Side-chain replacements in an antibody Fv modelled against an Emiliania huxleyi PAS domain protein

The target was a PAS domain-containing protein from Emiliania huxleyi, possibly represented here by a single domain.

Target sequence: MASIVLDQGERIVAVNSAWTRLCGFSANEALGSSPKLLQGPKTDTREARAFAEACRLGSASTTLTNYRKDGSPFTHRIRSRRVLDASGRVYYLSEGREVHGGPAGR

The site was built largely from two target segments. One ran from Phe25 to Thr45 through loops and short helices and included Lys36, Leu37 and a Gln39-Gly40-Pro41 stretch. The other ran from Tyr67 to Pro73, where a Lys69-Asp70 loop joined two strands.

The starting binder was an antibody Fv with heavy and light variable domains: VH: EVQLQQSGADLVKPGASVKLSCTASGFTVSSYFIHWVKQRPEQGLEWIGRIRTKEGDIKYDPKFQGKATITTDTSSNTAYLQLSSLTSEDTAVYYCASGVGVPRLGMRYWGQGTSVTVSS VL: DIQMTQSPASLSASVGETVTITCRASGNVDGFVAWYQQKQGKSPQLLVYSASKLADGVPSRFSGSGSGTQYSLKINSLQPEDFGSYYCQHVDWRTSTFGGGTKLEIK

Here is the predicted structure of the unmutated complex.
Amino acid sequence: MASIVLDQGERIVAVNSAWTRLCGFSANEALGSSPKLLQGPKTDTREARAFAEACRLGSASTTLTNYRKDGSPFTHRIRSRRVLDASGRVYYLSEGREVHGGPAGR
Amino acid sequence: EVQLQQSGADLVKPGASVKLSCTASGFTVSSYFIHWVKQRPEQGLEWIGRIRTKEGDIKYDPKFQGKATITTDTSSNTAYLQLSSLTSEDTAVYYCASGVGVPRLGMRYWGQGTSVTVSS
Amino acid sequence: DIQMTQSPASLSASVGETVTITCRASGNVDGFVAWYQQKQGKSPQLLVYSASKLADGVPSRFSGSGSGTQYSLKINSLQPEDFGSYYCQHVDWRTSTFGGGTKLEIK
Repeated sequence: MASIVLDQGERIVAVNSAWTRLCGFSANEALGSSPKLLQGPKTDTREARAFAEACRLGSASTTLTNYRKDGSPFTHRIRSRRVLDASGRVYYLSEGREVHGGPAGR
Repeated sequence: EVQLQQSGADLVKPGASVKLSCTASGFTVSSYFIHWVKQRPEQGLEWIGRIRTKEGDIKYDPKFQGKATITTDTSSNTAYLQLSSLTSEDTAVYYCASGVGVPRLGMRYWGQGTSVTVSS
Repeated sequence: DIQMTQSPASLSASVGETVTITCRASGNVDGFVAWYQQKQGKSPQLLVYSASKLADGVPSRFSGSGSGTQYSLKINSLQPEDFGSYYCQHVDWRTSTFGGGTKLEIK
């Protein structure tokens, strides 16, 4: 499962190898950046904003068009939840995958 | 190796048009954003616009709407900037640039620039 | 549209000094700021992307920082080859705007 961890400022502080394979960015390129680095012309930024707001309140899921490092678009299904460490610091744990397929049904 | 090779300098008359070229090697021009940037003598950089042909994505800074036209030719792997109705304000060096990736990573690769001089 | 206000417009400094150039965005740019160096008669070269990431081959005496609307480029221990012009840029697929530039001259 592709995963990242965000700090309270919503900057990437950890990625796993599944995420780097999915998105095409190395850990060095991703760390310290906003996950908005995946956004592009076909990303529904109103939905992305609503998703981020819901995550600040607990947890949420969304499906967005995002972009790999090579600029290719993909349908990105994301689930994220707010967590606290032992010191009470806020983090967001996000998991994602590419959705493949055509129209629903049939 | 990624390279952007621009056409040579142009001397043109007011009211004419000019079409500048930017040929890419090491990547496919239609698959990535290609940007054009203007720099007047002793002035700063002005973003003109960008194109990514694969997605039909063309965008201009409002100052260049109606002045600039950005196109690509996939068969020659070349991007073009056409400037119309030239005036002395169009005298500048014009750069093409690309990050070869999503636009948020900055413009890693630049052409050498093309000088355009508009004189009566 | 986001406007980038870069300061100072010009700066004189001696070799070995530390200098800081700033950019203020008219709205939040989420750290999507690049910095470029342009030497006389040459194309711009990318120094920093994503506010703080050094491009390949850039010496570690360069560093970028900032968040929200305020960003800076710091050059520690200025070297003779560092004199030239510097530009910040808000990097975005919608529009992309440069700061006005900073000319860094030897004192």

Residues were numbered sequentially along each chain, with those labelled heavy or light belonging to the binder. All structures and effects on binding were computed, and none was measured. Each candidate was built on and compared with the baseline, the best design up to that point.

(1) In this model, heavy Leu105Tyr appeared to leave the binder far worse at binding the target. The CDR-H3 leucine had packed against target Phe25, whereas the tyrosine variant could not be placed reliably on the target. The larger, more polar ring may have fitted poorly, but the uncertain structure could not establish this. The starting design remained the baseline.

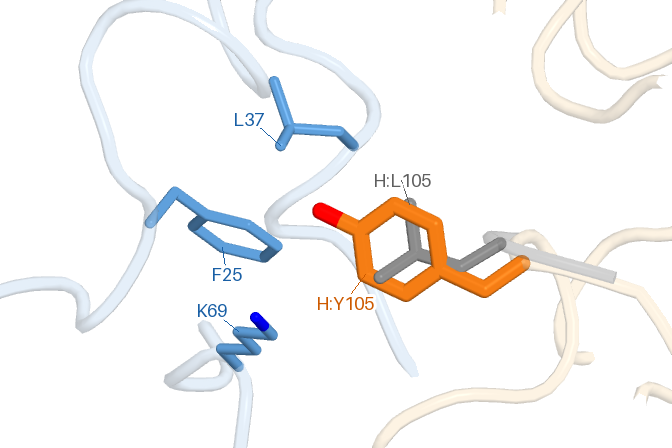
Heavy Leu105Tyr is shown near target Phe25, Leu37 and Lys69, with the old side chain gray, the new one orange and target residues blue. These views use one predicted model apiece and draw its polar contacts as dashes; only those that persist from model to model count as bonds in the text.

(2) Predicted binding, given heavy Val102Phe, stayed about level. Both residues made a backbone-to-backbone hydrogen bond from CDR-H3 to target Lys69. Valine had rested against target Phe25, while phenylalanine reached target Gln39, Gly40, Pro41 and Tyr67. However, heavy Phe33 lost target Pro41 and light Trp93 lost target Thr45, so the ring may simply have traded one set of contacts for another. Valine was retained.

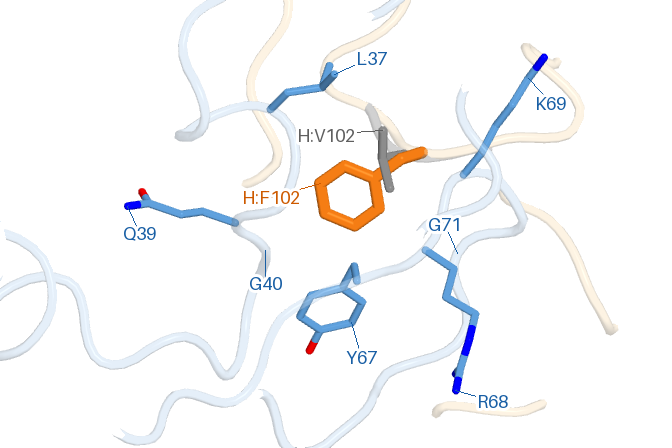
Heavy Val102Phe is shown with target Gln39, Gly40, Tyr67 and Lys69.

(3) Swapped into the baseline, light Tyr49Glu did not appreciably alter modelled binding. This framework tyrosine had only grazed target Glu29, and glutamate made no lasting contact. Heavy Val100 and Gly101 engaged target Lys69 and heavy Arg104 hydrogen-bonded to target Gln39, while light Phe32 lost target Ser34. The position seemed peripheral, and the replacement was not adopted.

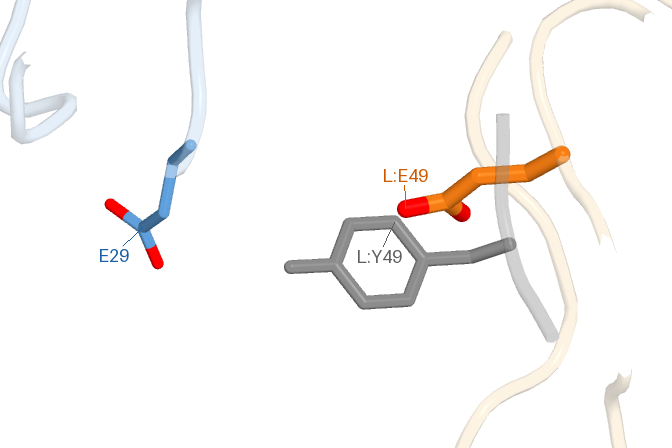
Light Tyr49Glu is shown beside target Glu29.

(4) With heavy Arg52Tyr applied, binding was predicted to be enhanced. Tyrosine preserved the hydrogen bond that the CDR-H2 arginine had made to the backbone of target Gly71, and heavy Glu55 gained packing against target Lys42. A neutral, less flexible side chain may have suited this lysine-bearing surface better than a long, positively charged one. This candidate became the baseline.

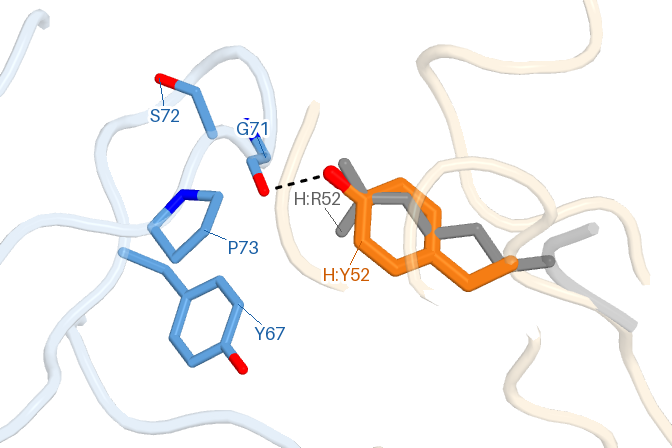
Heavy Arg52Tyr is shown with target Tyr67, Gly71, Ser72 and Pro73.

(5) When light Lys53Ser was introduced into the baseline, computed binding declined sharply. The CDR-L2 lysine had hydrogen-bonded to the backbones of target Asn28 and Leu31 and lain against Glu29. Serine merely brushed Asn28 and Glu29. It was probably too short to reach the backbone carbonyls, and it offered no positive charge near the glutamate. Lysine was kept.

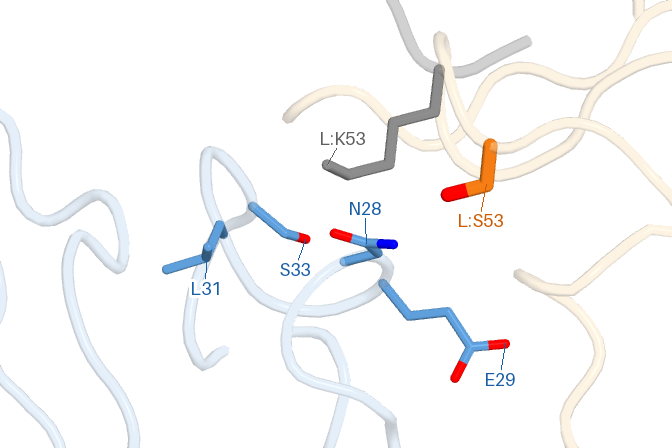
Light Lys53Ser is shown with target Asn28, Glu29, Leu31 and Ser33.

(6) In this model, heavy Phe33Met, heavy Gly101Arg and light Tyr49Gly together appeared to leave the binder much worse at binding. Methionine lost the CDR-H1 phenylalanine's packing on target Pro41. Arginine, like the glycine before it, only skimmed target Lys69 and Asp70, and light Gly49 gave up a faint contact with target Glu29. Heavy Tyr52 moved from target Gly71 to Pro41, one of several shifts across the interface. No single replacement could be held responsible, and none was kept.

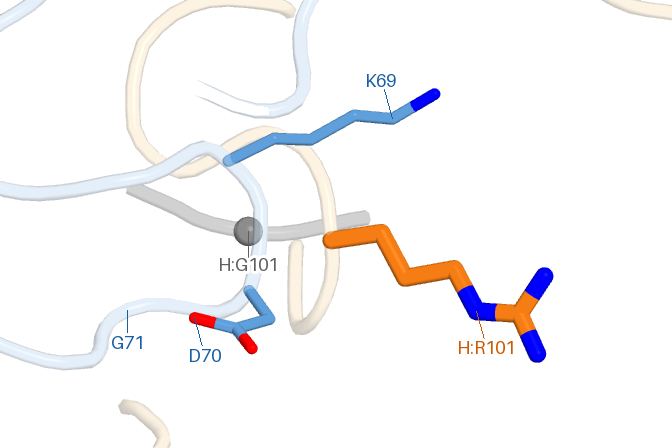
Heavy Gly101Arg is shown with target Lys69, Asp70 and Gly71.

(7) Predicted binding, given light Trp93Ser, dropped. The CDR-L3 tryptophan had covered target Gln39, Gly40, Pro41 and Thr45, but serine retained only Gly40. Heavy Tyr32 also lost its packing on target Asp70. A broad, flat ring can lie closely against a glycine-proline stretch, and the small polar side chain presumably left that surface exposed. The baseline was unchanged.

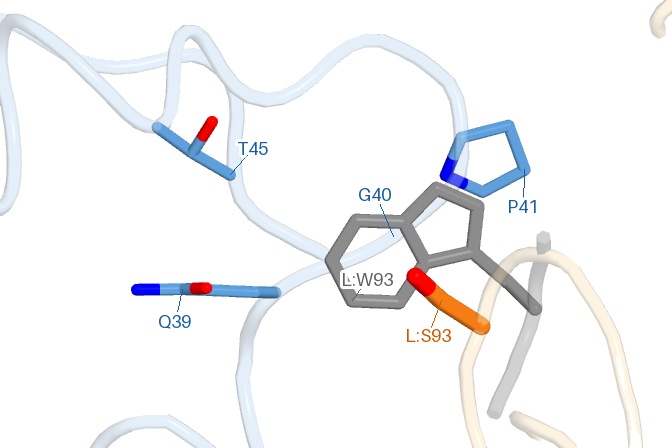
Light Trp93Ser is shown with target Gln39, Gly40, Pro41 and Thr45.

(8) Swapped into the baseline that now carried heavy Tyr52, heavy Leu105Tyr severely impaired modelled binding. Leucine's packing against target Phe25 gave way to glancing contacts with target Glu29 and Leu37. Together with candidate 1, this suggested that the spot suited a compact aliphatic side chain better than a phenol ring. Leucine was retained.

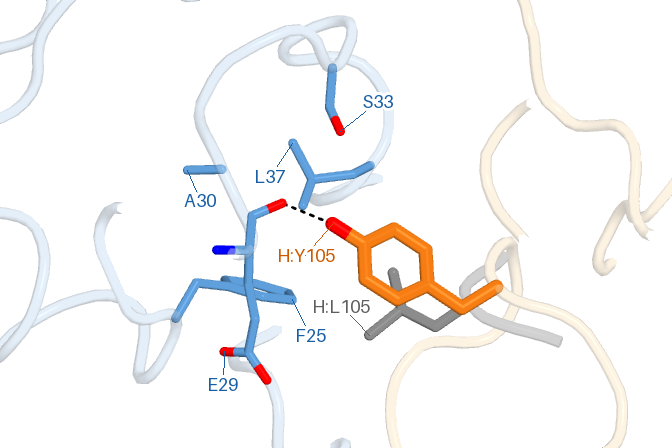
Heavy Leu105Tyr is shown with target Phe25, Glu29, Ala30, Ser33 and Leu37.

(9) With light Trp93Ala applied, binding was expected to be greatly reduced. Like serine, alanine packed only on target Gly40 and relinquished Gln39, Pro41 and Thr45. Since polar and nonpolar small residues both fared poorly, lost surface area was the likely common cause, although the contacts did not explain the larger penalty for alanine. Tryptophan stayed.

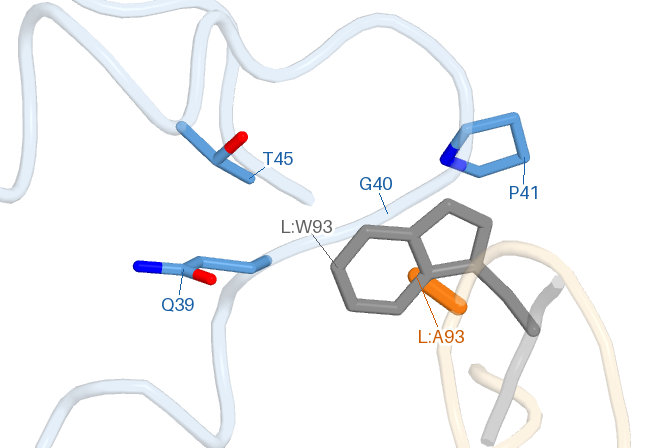
Light Trp93Ala is shown with target Gln39, Gly40, Pro41 and Thr45.

(10) When light Asp30Gly was introduced, predicted binding declined steeply. The CDR-L1 aspartate had packed against target Lys36 and formed a salt bridge with it, whereas glycine only grazed target Arg11 and Ser34. Heavy Arg104 gained a hydrogen bond to target Gln39, and heavy Tyr32 lost target Asp70. Removal of the charge pair was the simplest explanation, perhaps compounded by a more flexible loop. Aspartate was kept.

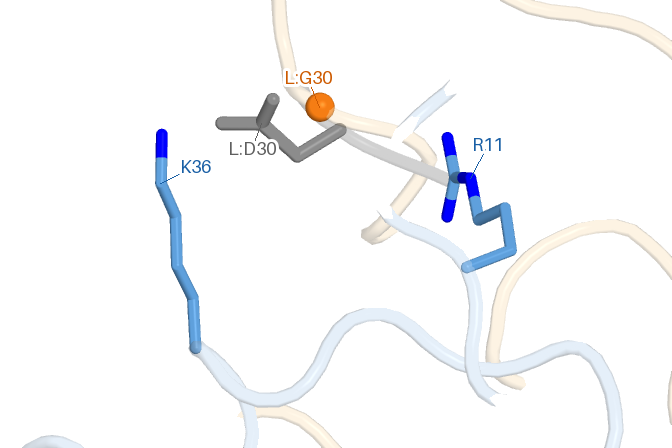
Light Asp30Gly is shown with target Arg11 and Lys36.

(11) In this model, light Phe32Ile appeared to leave the binder worse at binding. The CDR-L1 ring had packed on target Ser34, Lys36 and Leu37, while isoleucine made no stable contact. The heavy chain also shifted: Tyr52 and Lys54 engaged target Asp70, but contacts with target Pro41, Lys42 and Gly71 were lost. Hydrophobicity alone seemed insufficient without the ring's reach and flat face, and phenylalanine was retained.

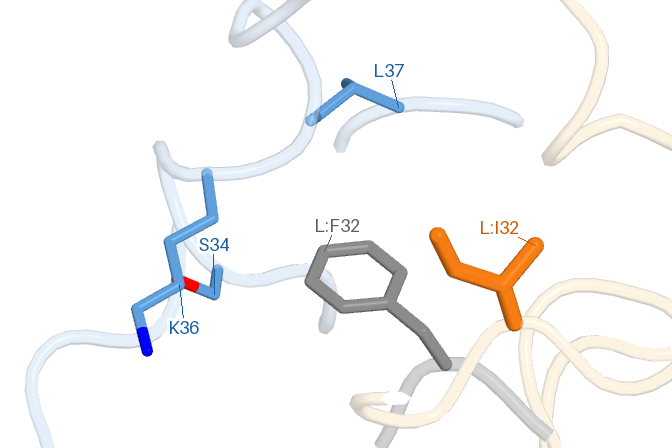
Light Phe32Ile is shown with target Ser34, Lys36 and Leu37.

(12) Computed binding, given heavy Tyr52Leu, stayed roughly level. Leucine lost the hydrogen bond to target Gly71 and only brushed target Pro41. Heavy Glu55 exchanged its contacts with target Tyr67 for a salt bridge to target Lys42, while heavy Tyr32 and Arg104 gained hydrogen bonds to the target's Asp70 backbone and Gln39, respectively. The Gly71 bond therefore seemed dispensable, perhaps because these gains offset it. Tyrosine remained in the baseline.

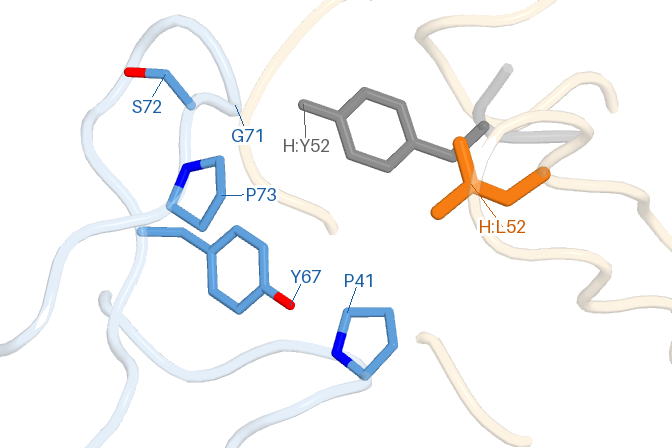
Heavy Tyr52Leu is shown with target Pro41, Tyr67 and Gly71.

(13) Swapped together into the baseline, heavy Lys54Arg, Gly101Asn and Arg104His boosted predicted binding. In CDR-H2, arginine turned a marginal contact with target Ser72 into packing. In CDR-H3, asparagine packed on target Lys69, which glycine had only skimmed, and histidine lay against target Leu37 but lacked arginine's hydrogen bond to the target Lys36 backbone. Light Lys53 also exchanged its bond to target Asn28 for one to Ser33. Closer packing or reduced positive charge may have helped, but the individual contributions were not separated. All three replacements were carried forward.

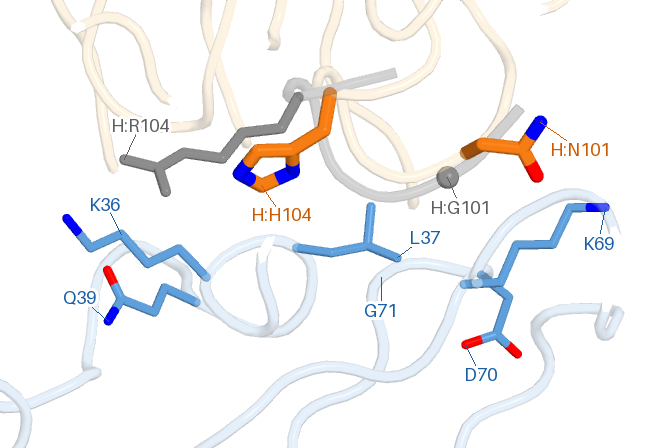
Heavy Arg104His and Gly101Asn are shown with target Lys36, Leu37, Gln39, Lys69 and Asp70.

(14) With heavy Tyr52His applied, modelled binding was reduced. Histidine lost the hydrogen bond to target Gly71 and made no persistent contact, and heavy Leu105 came away from target Phe25. Leucine had forfeited the same bond without penalty in the previous baseline, so that loss alone was an unlikely explanation. Histidine's greater polarity or the absence of compensating contacts may have mattered. Tyrosine was kept.

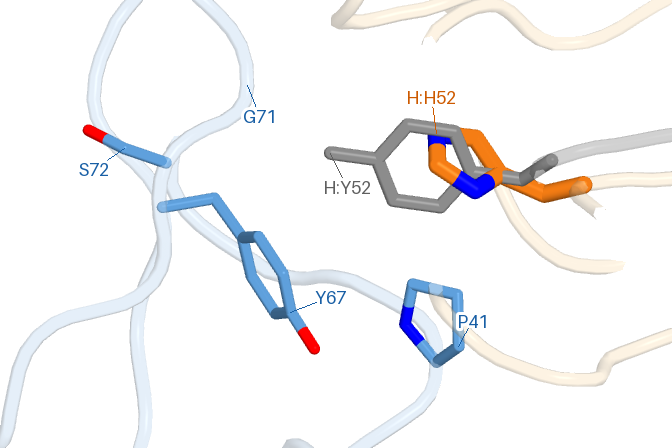
Heavy Tyr52His is shown with target Pro41, Tyr67, Gly71 and Ser72.

(15) When light Thr95Pro was introduced, predicted binding improved. Neither residue at this CDR-L3 position made a steady contact with the target, but heavy His104 gained hydrogen bonds to the backbones of target Lys36 and Gln39. Proline may have restrained the loop and thereby helped position the neighbouring CDR-H3, although the contacts did not establish a mechanism. The replacement was adopted.

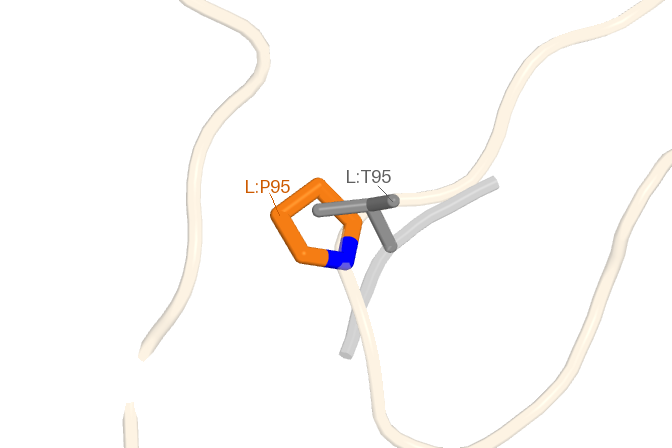
Light Thr95Pro is shown, with no target residue near enough to be drawn.

Candidate 15 was the best design overall, combining heavy Arg52Tyr, Lys54Arg, Gly101Asn and Arg104His with light Thr95Pro. It was predicted to bind far better than the starting design, and its interface was modelled with confidence.

Final sequences: VH: EVQLQQSGADLVKPGASVKLSCTASGFTVSSYFIHWVKQRPEQGLEWIGRIYTREGDIKYDPKFQGKATITTDTSSNTAYLQLSSLTSEDTAVYYCASGVNVPHLGMRYWGQGTSVTVSS VL: DIQMTQSPASLSASVGETVTITCRASGNVDGFVAWYQQKQGKSPQLLVYSASKLADGVPSRFSGSGSGTQYSLKINSLQPEDFGSYYCQHVDWRPSTFGGGTKLEIK

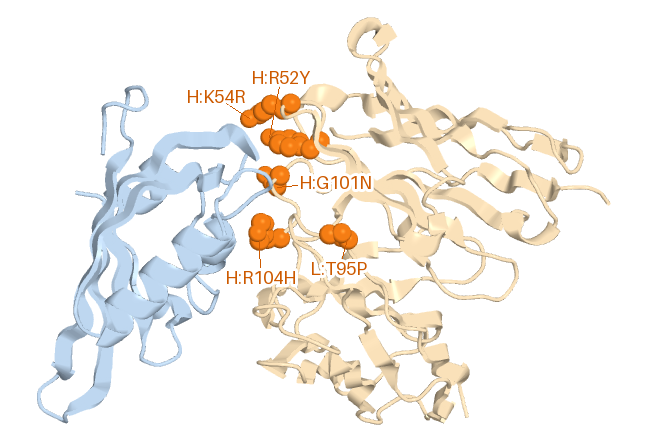
The final complex is shown with the target pale blue, the binder pale orange and side chains that differ from the start as orange spheres.

Overall, the predictions favored a light chain with a large aromatic at 93 over target Gln39 to Pro41 and an aromatic at 32 against target Ser34, Lys36 and Leu37. They also favored an acid at light 30 paired with target Lys36, and a long, basic hydrogen-bond donor at light 53 beside target Glu29 and Leu31. Smaller side chains were disfavored at all four positions, whereas proline was beneficial at light 95.

In the heavy chain, the predictions favored leucine over tyrosine at 105, against target Phe25, and tyrosine or leucine at 52, where arginine and histidine were less suitable. Position 102 accepted valine or phenylalanine, both keeping the backbone bond to target Lys69, though added bulk brought no gain. Heavy Arg54, Asn101 and His104, contacting target Ser72, Lys69 and the Lys36 to Gln39 stretch respectively, were supported only as a group.